# Fitting an antibody to PhoB

How can an antibody cover a surface where oily side chains sit among polar and charged ones? Burying the first kind is favorable, while burying the second is costly unless they find partners. That is the problem posed by this largely helical site on PhoB, an OmpR-family response regulator from unclassified Parcubacteria. Every structure and change in binding here is computed, not measured.

Target, possibly a single domain: MKKILIAEDDTLLRTVLANQFALSGFEVITAQDGEEGVEKYFSEKPDAVVLDVMMPKKSGLEMMEEIRTMAPLAATPFVVLSNSNELEHVARAADSGVIAYLIKSDPQITAVVNLIKEHLSKPKPADS

Starting antibody Fv: VH: QVQLVESGGGVVQPGRSLRLSCAASGFTSDRPADHWVRQAPGKGLEWVALIIEIYGVDYYADSVKGRFTISRDNSKNTVYLQVNTLRAEDTALYYCARTDFPDSPSDHYYIEYWGQGTLVTVSS VL: QSVLTQPPSVSAAPGQMVTISCSGSSSNIGSSLVSWYQHLPGTAPKLLIYDNNKRASGIPDRFSGSKSGTSVTLGITGLQTGDEADYYCGTNELFQFIIVFGGGTKLTVL

Structure prediction before any mutation:
Amino acid sequence: MKKILIAEDDTLLRTVLANQFALSGFEVITAQDGEEGVEKYFSEKPDAVVLDVMMPKKSGLEMMEEIRTMAPLAATPFVVLSNSNELEHVARAADSGVIAYLIKSDPQITAVVNLIKEHLSKPKPADS
Amino acid sequence: QVQLVESGGGVVQPGRSLRLSCAASGFTSDRPADHWVRQAPGKGLEWVALIIEIYGVDYYADSVKGRFTISRDNSKNTVYLQVNTLRAEDTALYYCARTDFPDSPSDHYYIEYWGQGTLVTVSS
Amino acid sequence: QSVLTQPPSVSAAPGQMVTISCSGSSSNIGSSLVSWYQHLPGTAPKLLIYDNNKRASGIPDRFSGSKSGTSVTLGITGLQTGDEADYYCGTNELFQFIIVFGGGTKLTVL
Repeated sequence: MKKILIAEDDTLLRTVLANQFALSGFEVITAQDGEEGVEKYFSEKPDAVVLDVMMPKKSGLEMMEEIRTMAPLAATPFVVLSNSNELEHVARAADSGVIAYLIKSDPQITAVVNLIKEHLSKPKPADS
Repeated sequence: QVQLVESGGGVVQPGRSLRLSCAASGFTSDRPADHWVRQAPGKGLEWVALIIEIYGVDYYADSVKGRFTISRDNSKNTVYLQVNTLRAEDTALYYCARTDFPDSPSDHYYIEYWGQGTLVTVSS
Repeated sequence: QSVLTQPPSVSAAPGQMVTISCSGSSSNIGSSLVSWYQHLPGTAPKLLIYDNNKRASGIPDRFSGSKSGTSVTLGITGLQTGDEADYYCGTNELFQFIIVFGGGTKLTVL
């Protein structure tokens, strides 16, 4: 069973994503801020991460940077959620471990489940 | 003042269909979870269906899957329940209900607002 | 039959107290938050308690909720004849939006 970490401070979006990943057969770990996100990344060792850029205590970009610094060889795929007005800035600032950048207001945000499932079904490291 | 008003109930024969409507007014949130909950005569509350329209997700009780469809028309602030292939056991008072999700963290696994209900009677 | 078990009825005299239990499992009450609803005949159901023990707006503090393991309890003190109603617990499985209600408890105020 694959494990997903969802770091998102918006309760509705976090719960919808958690539900959709759980229905798709993932073990789901949630975090409400970037500090909790870093803690759970290392304690739970997820197979993929979905994170929001804007979170209290530690932003999604800061979370990702800290994880990269502490585990520079990890090939864990990340999906970044952002508002539409910051997407280009986020894409240029993010590292190569990000497999997709999604707009939180997109009505198809739940398609992230299939995107991650498809990525995790590929042989490593050809798709990392 | 917030209000939910159901309509569309009636007496119908088994195998027939109805469309229930729920008009919402006075709500300021644009992030609802809309529910239908029913109560058969002499029975307790049974959750029936849910839609969270902003993320395009809906859910159904096993007893109604494949027969009932929930939908929302945002321009009319109205929720619908299409009830098809009706059976005698679908006879119930159908409540429209709503959960609002604020921007701040909190649990949202409860139903905050309820309508007065619309009666569906399935009788041959 | 609901997966949440409530006694079918309880009764007590005006001014007394009553408790209403609701028993579930580790997959619902044990891992999620519980709400309580009051249903007076001929009216809409009304939220009493959410998040196990928080009172909804306008609910007097003689209504209380508590949770222990896989069970929750609604407490009502200072019973009034207007408290005569059906009471339902509701909860969900972890990460599910689907709400399961208990079978309901009829409170009679004698």

Numbering runs sequentially along each chain. Each design is built on the running best and compared with it.

## Design 1

Q: Heavy-chain R31 forms a salt bridge with target D10 and touches L12, heavy-chain S106 has a backbone hydrogen bond with target T11, and heavy-chain Y109 rests on target T15. Do R31V, S106A and Y109Q strengthen predicted binding?

A: No, predicted binding gets far weaker. No reliable pose emerges, so new contacts are unknown. Valine cannot pair with an acid, which may contribute, but any of the mutations could be responsible.

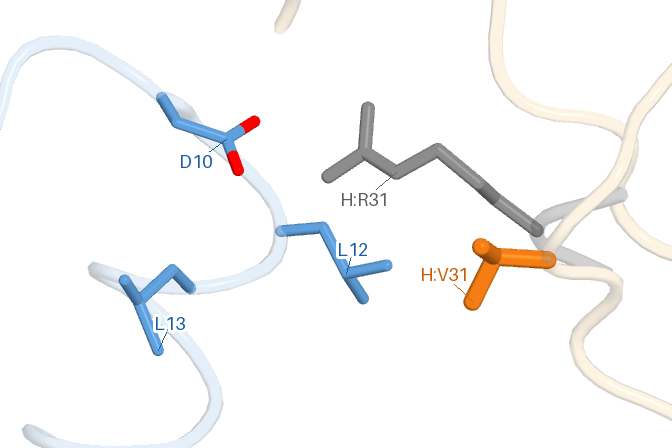
Heavy-chain R31V, overlaid on the earlier pose near target D10, L12 and L13, with the old side chain gray, the new one orange and target residues blue. These views use one predicted model apiece and draw its polar contacts as dashes; the text follows the consensus of the predictions, so the two can differ.

## Design 2

Q: If I introduce heavy-chain I52T, S106L and Y109H, replacing residues that contact target L12, T11 and T15 respectively, does predicted binding go down?

A: Yes, it drops sharply, and the model cannot place the antibody with confidence. Threonine and histidine offer smaller, more polar packing surfaces, a plausible but unisolated cause.

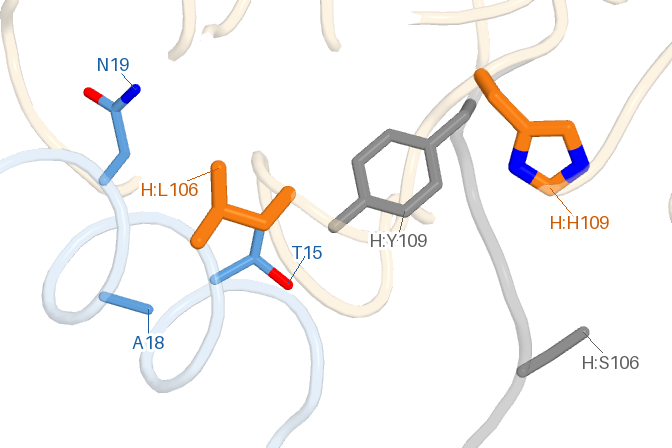
Heavy-chain S106L and Y109H, overlaid on the earlier pose near target T15, A18 and N19.

## Design 3

Q: Light-chain F95, in CDR-L3, lies against target A18, V28 and T30 and has a backbone hydrogen bond with N19. Heavy-chain A33 and light-chain I98 make no lasting contact. Up, down or flat: how do A33G, F95Y and I98P affect predicted binding?

A: Up, and all are carried forward. Light-chain Y95 keeps the old contacts and adds a hydrogen bond to target T30, presumably through its hydroxyl. Heavy-chain P105 and Y109 gain hydrogen bonds with target T11 and T15, while heavy-chain R31 leaves target L12. The other new residues stay off the target but could help by reshaping loops.

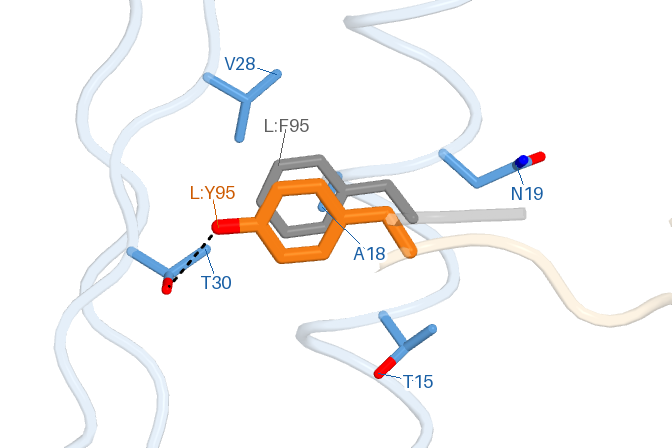
Light-chain F95Y with target A18, N19, V28 and T30.

## Design 4

Q: Heavy-chain Y55, in CDR-H2, nestles against target L12, L13, V16 and I109, while heavy-chain D107 grazes target T11. Is the Y55R, D107G variant predicted to bind more tightly than the running best?

A: No; predicted binding is far weaker, and the pose changes. Heavy-chain R55 now pairs with target E39 and E66 and touches F42 and M70, while heavy-chain G107 has a backbone hydrogen bond with target T69. The original oily patch probably suits a charge poorly.

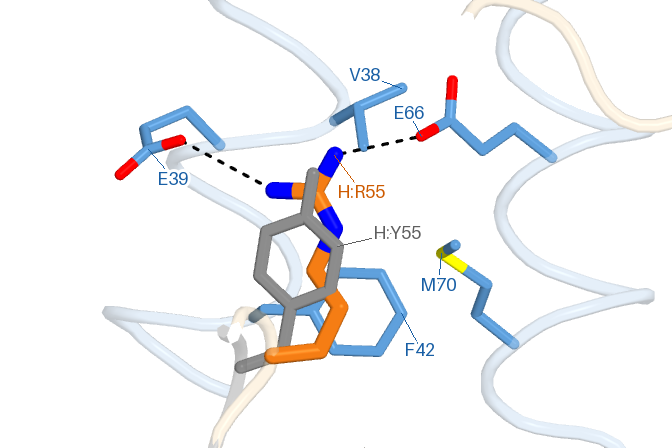
Heavy-chain Y55R near target E39, F42, E66 and M70, with the old binder overlaid on the new pose.

## Design 5

Q: In CDR-H3, heavy-chain P105 has a backbone hydrogen bond with target T11, and heavy-chain H108 has no stable contact. Do P105D and H108F strengthen binding in the model?

A: Yes, modelled binding strengthens, and both are kept. Heavy-chain D105 hydrogen-bonds to target T11 and forms a salt bridge with R14. Heavy-chain F108 covers target T11, L12 and T15, while heavy-chain Y109 loses T15. Charge pairing, nonpolar burial or both may explain the gain.

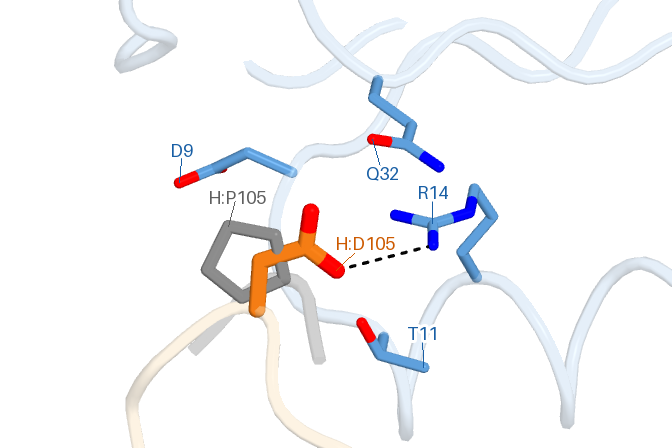
Heavy-chain P105D with target T11 and R14.

## Design 6

Q: Heavy-chain S104 brushes target T11, while heavy-chain P32 and D107 have no steady partner. If I introduce P32H, S104T and D107E, does predicted binding go down?

A: No, it holds steady, and the running best stays. Heavy-chain T104 touches target D10 and makes backbone hydrogen bonds with T11, which heavy-chain E107 only skims. Heavy-chain H32 stays clear. Heavy-chain D105 loses its bonds to target T11 and R14, so gains and losses may cancel.

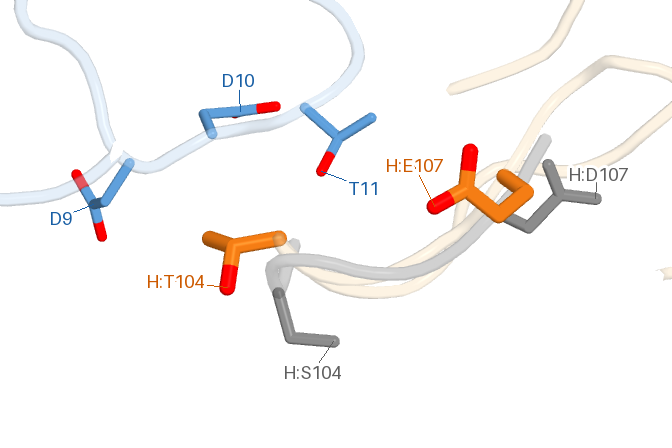
Heavy-chain S104T and D107E with target D9, D10 and T11.

## Design 7

Q: Heavy-chain R31 pairs with target D10, while heavy-chain D107 and light-chain N28 lack steady contacts. Up, down or flat: how do R31K, D107E and N28L affect predicted binding?

A: Up, and this becomes the running best. Heavy-chain K31 keeps the salt bridge and also touches target L12. Heavy-chain E107 rests on target T15 and takes over R14 from heavy-chain D105. Heavy-chain S104 gains a backbone hydrogen bond with target T11, which heavy-chain D105 and F108 release. Light-chain L28 remains off the target.

Glutamate's extra reach may help, but it formed no such salt bridge in design 6, so its setting seems to matter.

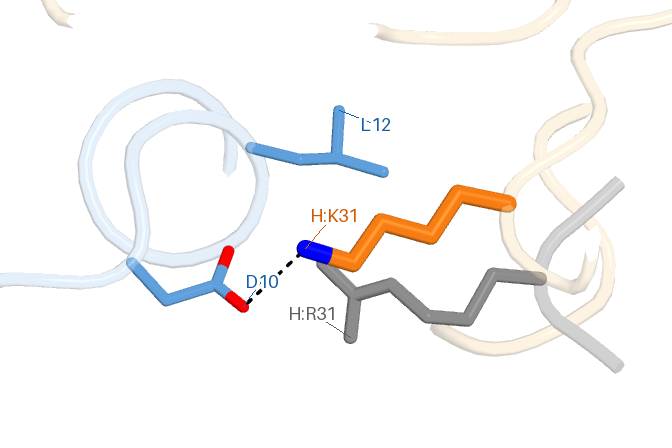
Heavy-chain R31K with target D10 and L12.

## Design 8

Q: Heavy-chain V57 sits against target V16 and Q20, while heavy-chain G56 and S106 just graze target P107 and T11 respectively. Is the G56T, V57P, S106L variant predicted to bind more tightly?

A: No; predicted binding is much weaker, with no trustworthy pose. Losing glycine's flexibility beside a new proline could distort CDR-H2, though S106L may also contribute.

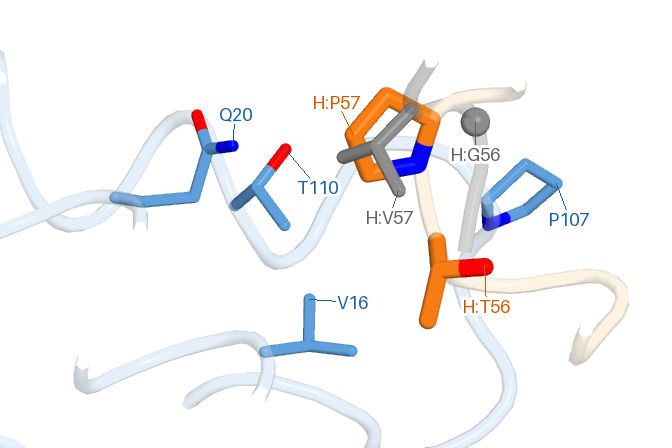
Heavy-chain V57P and G56T with target V16, Q20, P107 and T110.

## Design 9

Q: Heavy-chain P32, D103 and E112 have no lasting contact with the target. Do P32H, D103N and E112D strengthen predicted binding?

A: No, it stays about the same, and none is kept. The replacements also miss the target. Hydrogen bonds from heavy-chain S104 to target T11 and light-chain Y95 to target T30 disappear, suggesting that neither is essential.

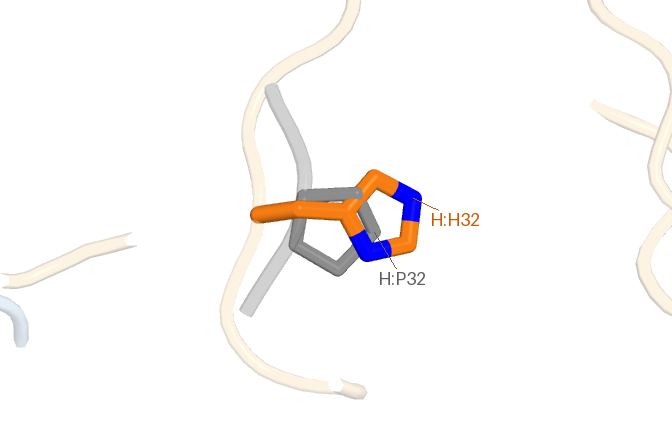
Heavy-chain P32H, with no target residue near enough to draw.

## Design 10

Q: Light-chain F97 lies across target L12, T15, V16 and N19, while heavy-chain G56 and S106 skim target P107 and T11. If I introduce G56D, S106G and F97N, does predicted binding go down?

A: Yes, it drops steeply. Light-chain N97 has no steady contact, while the heavy-chain replacements still only skim the target. Heavy-chain Y59, S104 and E107 lose interactions with target N19, T11 and T15 respectively. Heavy-chain Y59 newly touches target L23, and light-chain Y95 reaches target A22. Losing the aromatic ring is the likeliest cause, though it is not isolated.

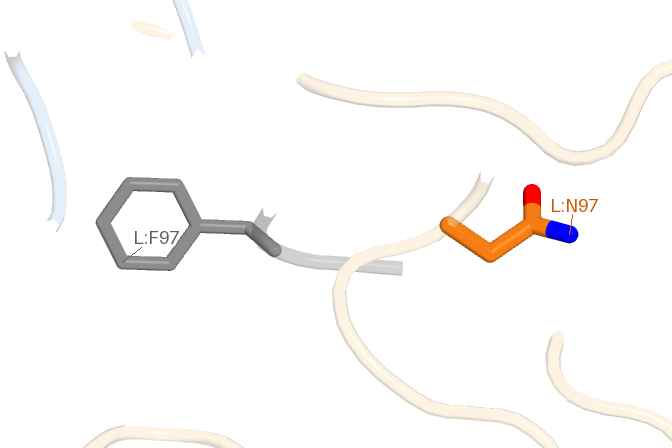
Light-chain F97N, with the old binder overlaid on the new pose and no target residue near enough to draw.

## Design 11

Q: Heavy-chain P32 and light-chain L94 and I99 make no steady target contact. Up, down or flat: how do P32H, L94K and I99L affect predicted binding?

A: Flat, so the running best stands. The new side chains also stay off the target, which probably explains the tolerance.

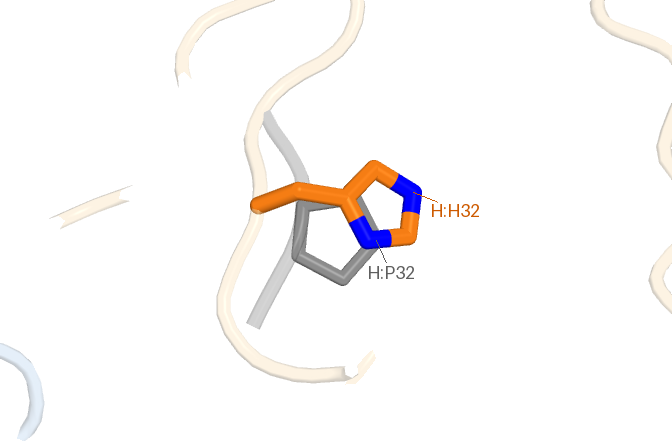
Heavy-chain P32H, with no target residue in drawing range.

## Design 12

Q: Heavy-chain S104 has a backbone hydrogen bond with target T11, and heavy-chain D58 has no stable partner. Is the D58T, S104T variant predicted to bind more tightly?

A: No, predicted binding is essentially unchanged, and neither is kept. Heavy-chain T104 preserves the bond, as might be expected of so similar a residue, and heavy-chain T58 gains no contact.

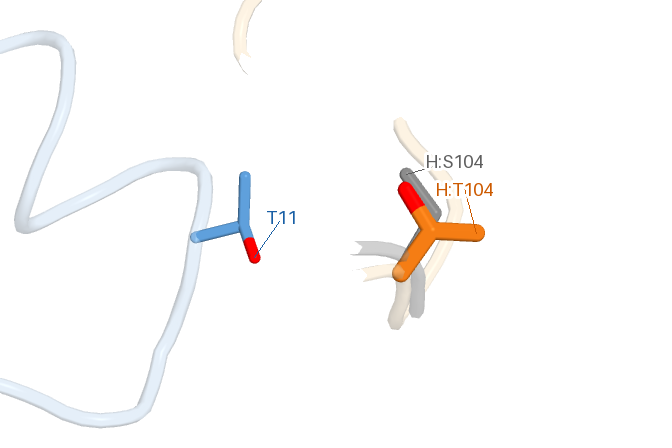
Heavy-chain S104T with target T11.

## Design 13

Q: Heavy-chain Y55 covers target L12, L13, V16 and I109, and light-chain F97 covers target L12, T15, V16 and N19. Do Y55K and F97T strengthen predicted binding?

A: No, it gets far weaker, and no dependable pose is found. Trading both rings for a charged residue and a small polar one probably leaves the oily patch poorly covered.

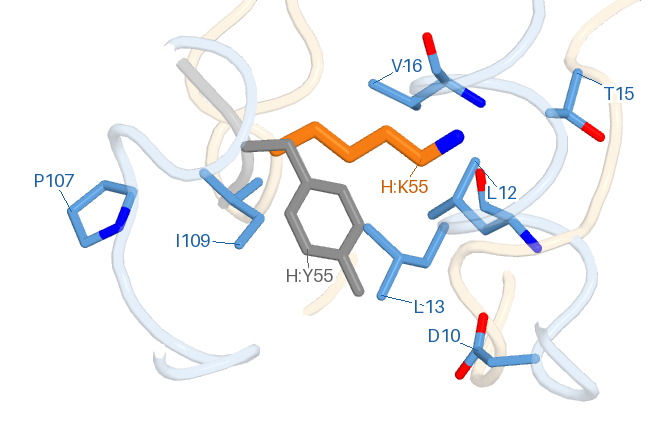
Heavy-chain Y55K, overlaid on the earlier pose near target L12, L13, V16 and I109.

## Design 14

Q: Heavy-chain Y55 rests on target L12, L13, V16 and I109. Heavy-chain Y59 hydrogen-bonds to target N19 and Q20 and leans on N19. If I introduce Y55F and Y59P, does predicted binding go down?

A: Yes, it falls a long way. Heavy-chain F55 keeps the tyrosine's contacts, but heavy-chain P59 holds none, and light-chain F97 loses target L12. This points toward Y59P, since proline lacks the hydroxyl and constrains the backbone, although Y55F is never tested alone.

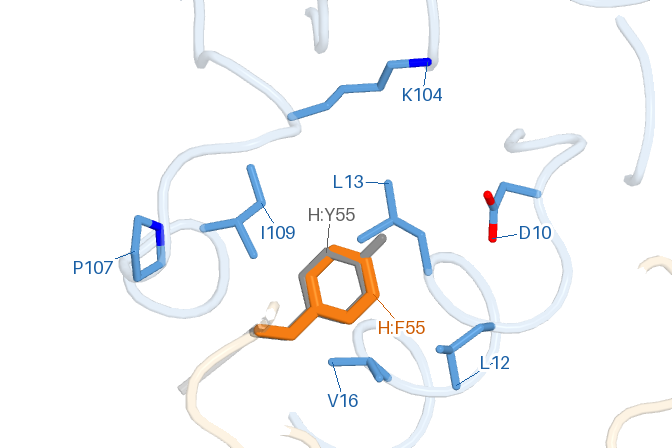
Heavy-chain Y55F with target L12, L13, V16 and I109.

## What this target wants

Design 7 is the overall best, with a confidently modelled interface and far better predicted binding than the start. It carries heavy-chain R31K, A33G, P105D, D107E and H108F, plus light-chain N28L, F95Y and I98P.

Final sequence: VH: QVQLVESGGGVVQPGRSLRLSCAASGFTSDKPGDHWVRQAPGKGLEWVALIIEIYGVDYYADSVKGRFTISRDNSKNTVYLQVNTLRAEDTALYYCARTDFPDSDSEFYYIEYWGQGTLVTVSS VL: QSVLTQPPSVSAAPGQMVTISCSGSSSLIGSSLVSWYQHLPGTAPKLLIYDNNKRASGIPDRFSGSKSGTSVTLGITGLQTGDEADYYCGTNELYQFPIVFGGGTKLTVL

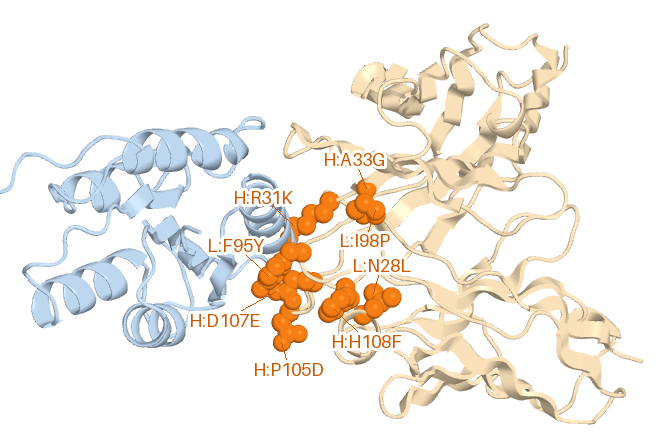
The final complex, with the target pale blue, the binder pale orange and side chains that differ from the start as orange spheres.

The predictions favor nonpolar cover over target L12, L13, V16 and I109. Aromatic rings at heavy-chain 55 and light-chain 97 supply it, supported by heavy-chain I52, V57 and F101. Light-chain Y95 extends the packing to target A18, V28 and T30.

Around that core, they favor matched polar partners: a base at heavy-chain 31 for target D10, an acid in CDR-H3 (here heavy-chain E107) for target R14, and tyrosine at heavy-chain 59 for target N19 and Q20. Serine or threonine at heavy-chain 104 suits target T11.

They disfavor charged or small polar replacements for the core rings, and proline at heavy-chain 57 or 59. Every design that changes heavy-chain S106 also fares badly. Because mutations always come in groups, these single-position preferences remain inferences.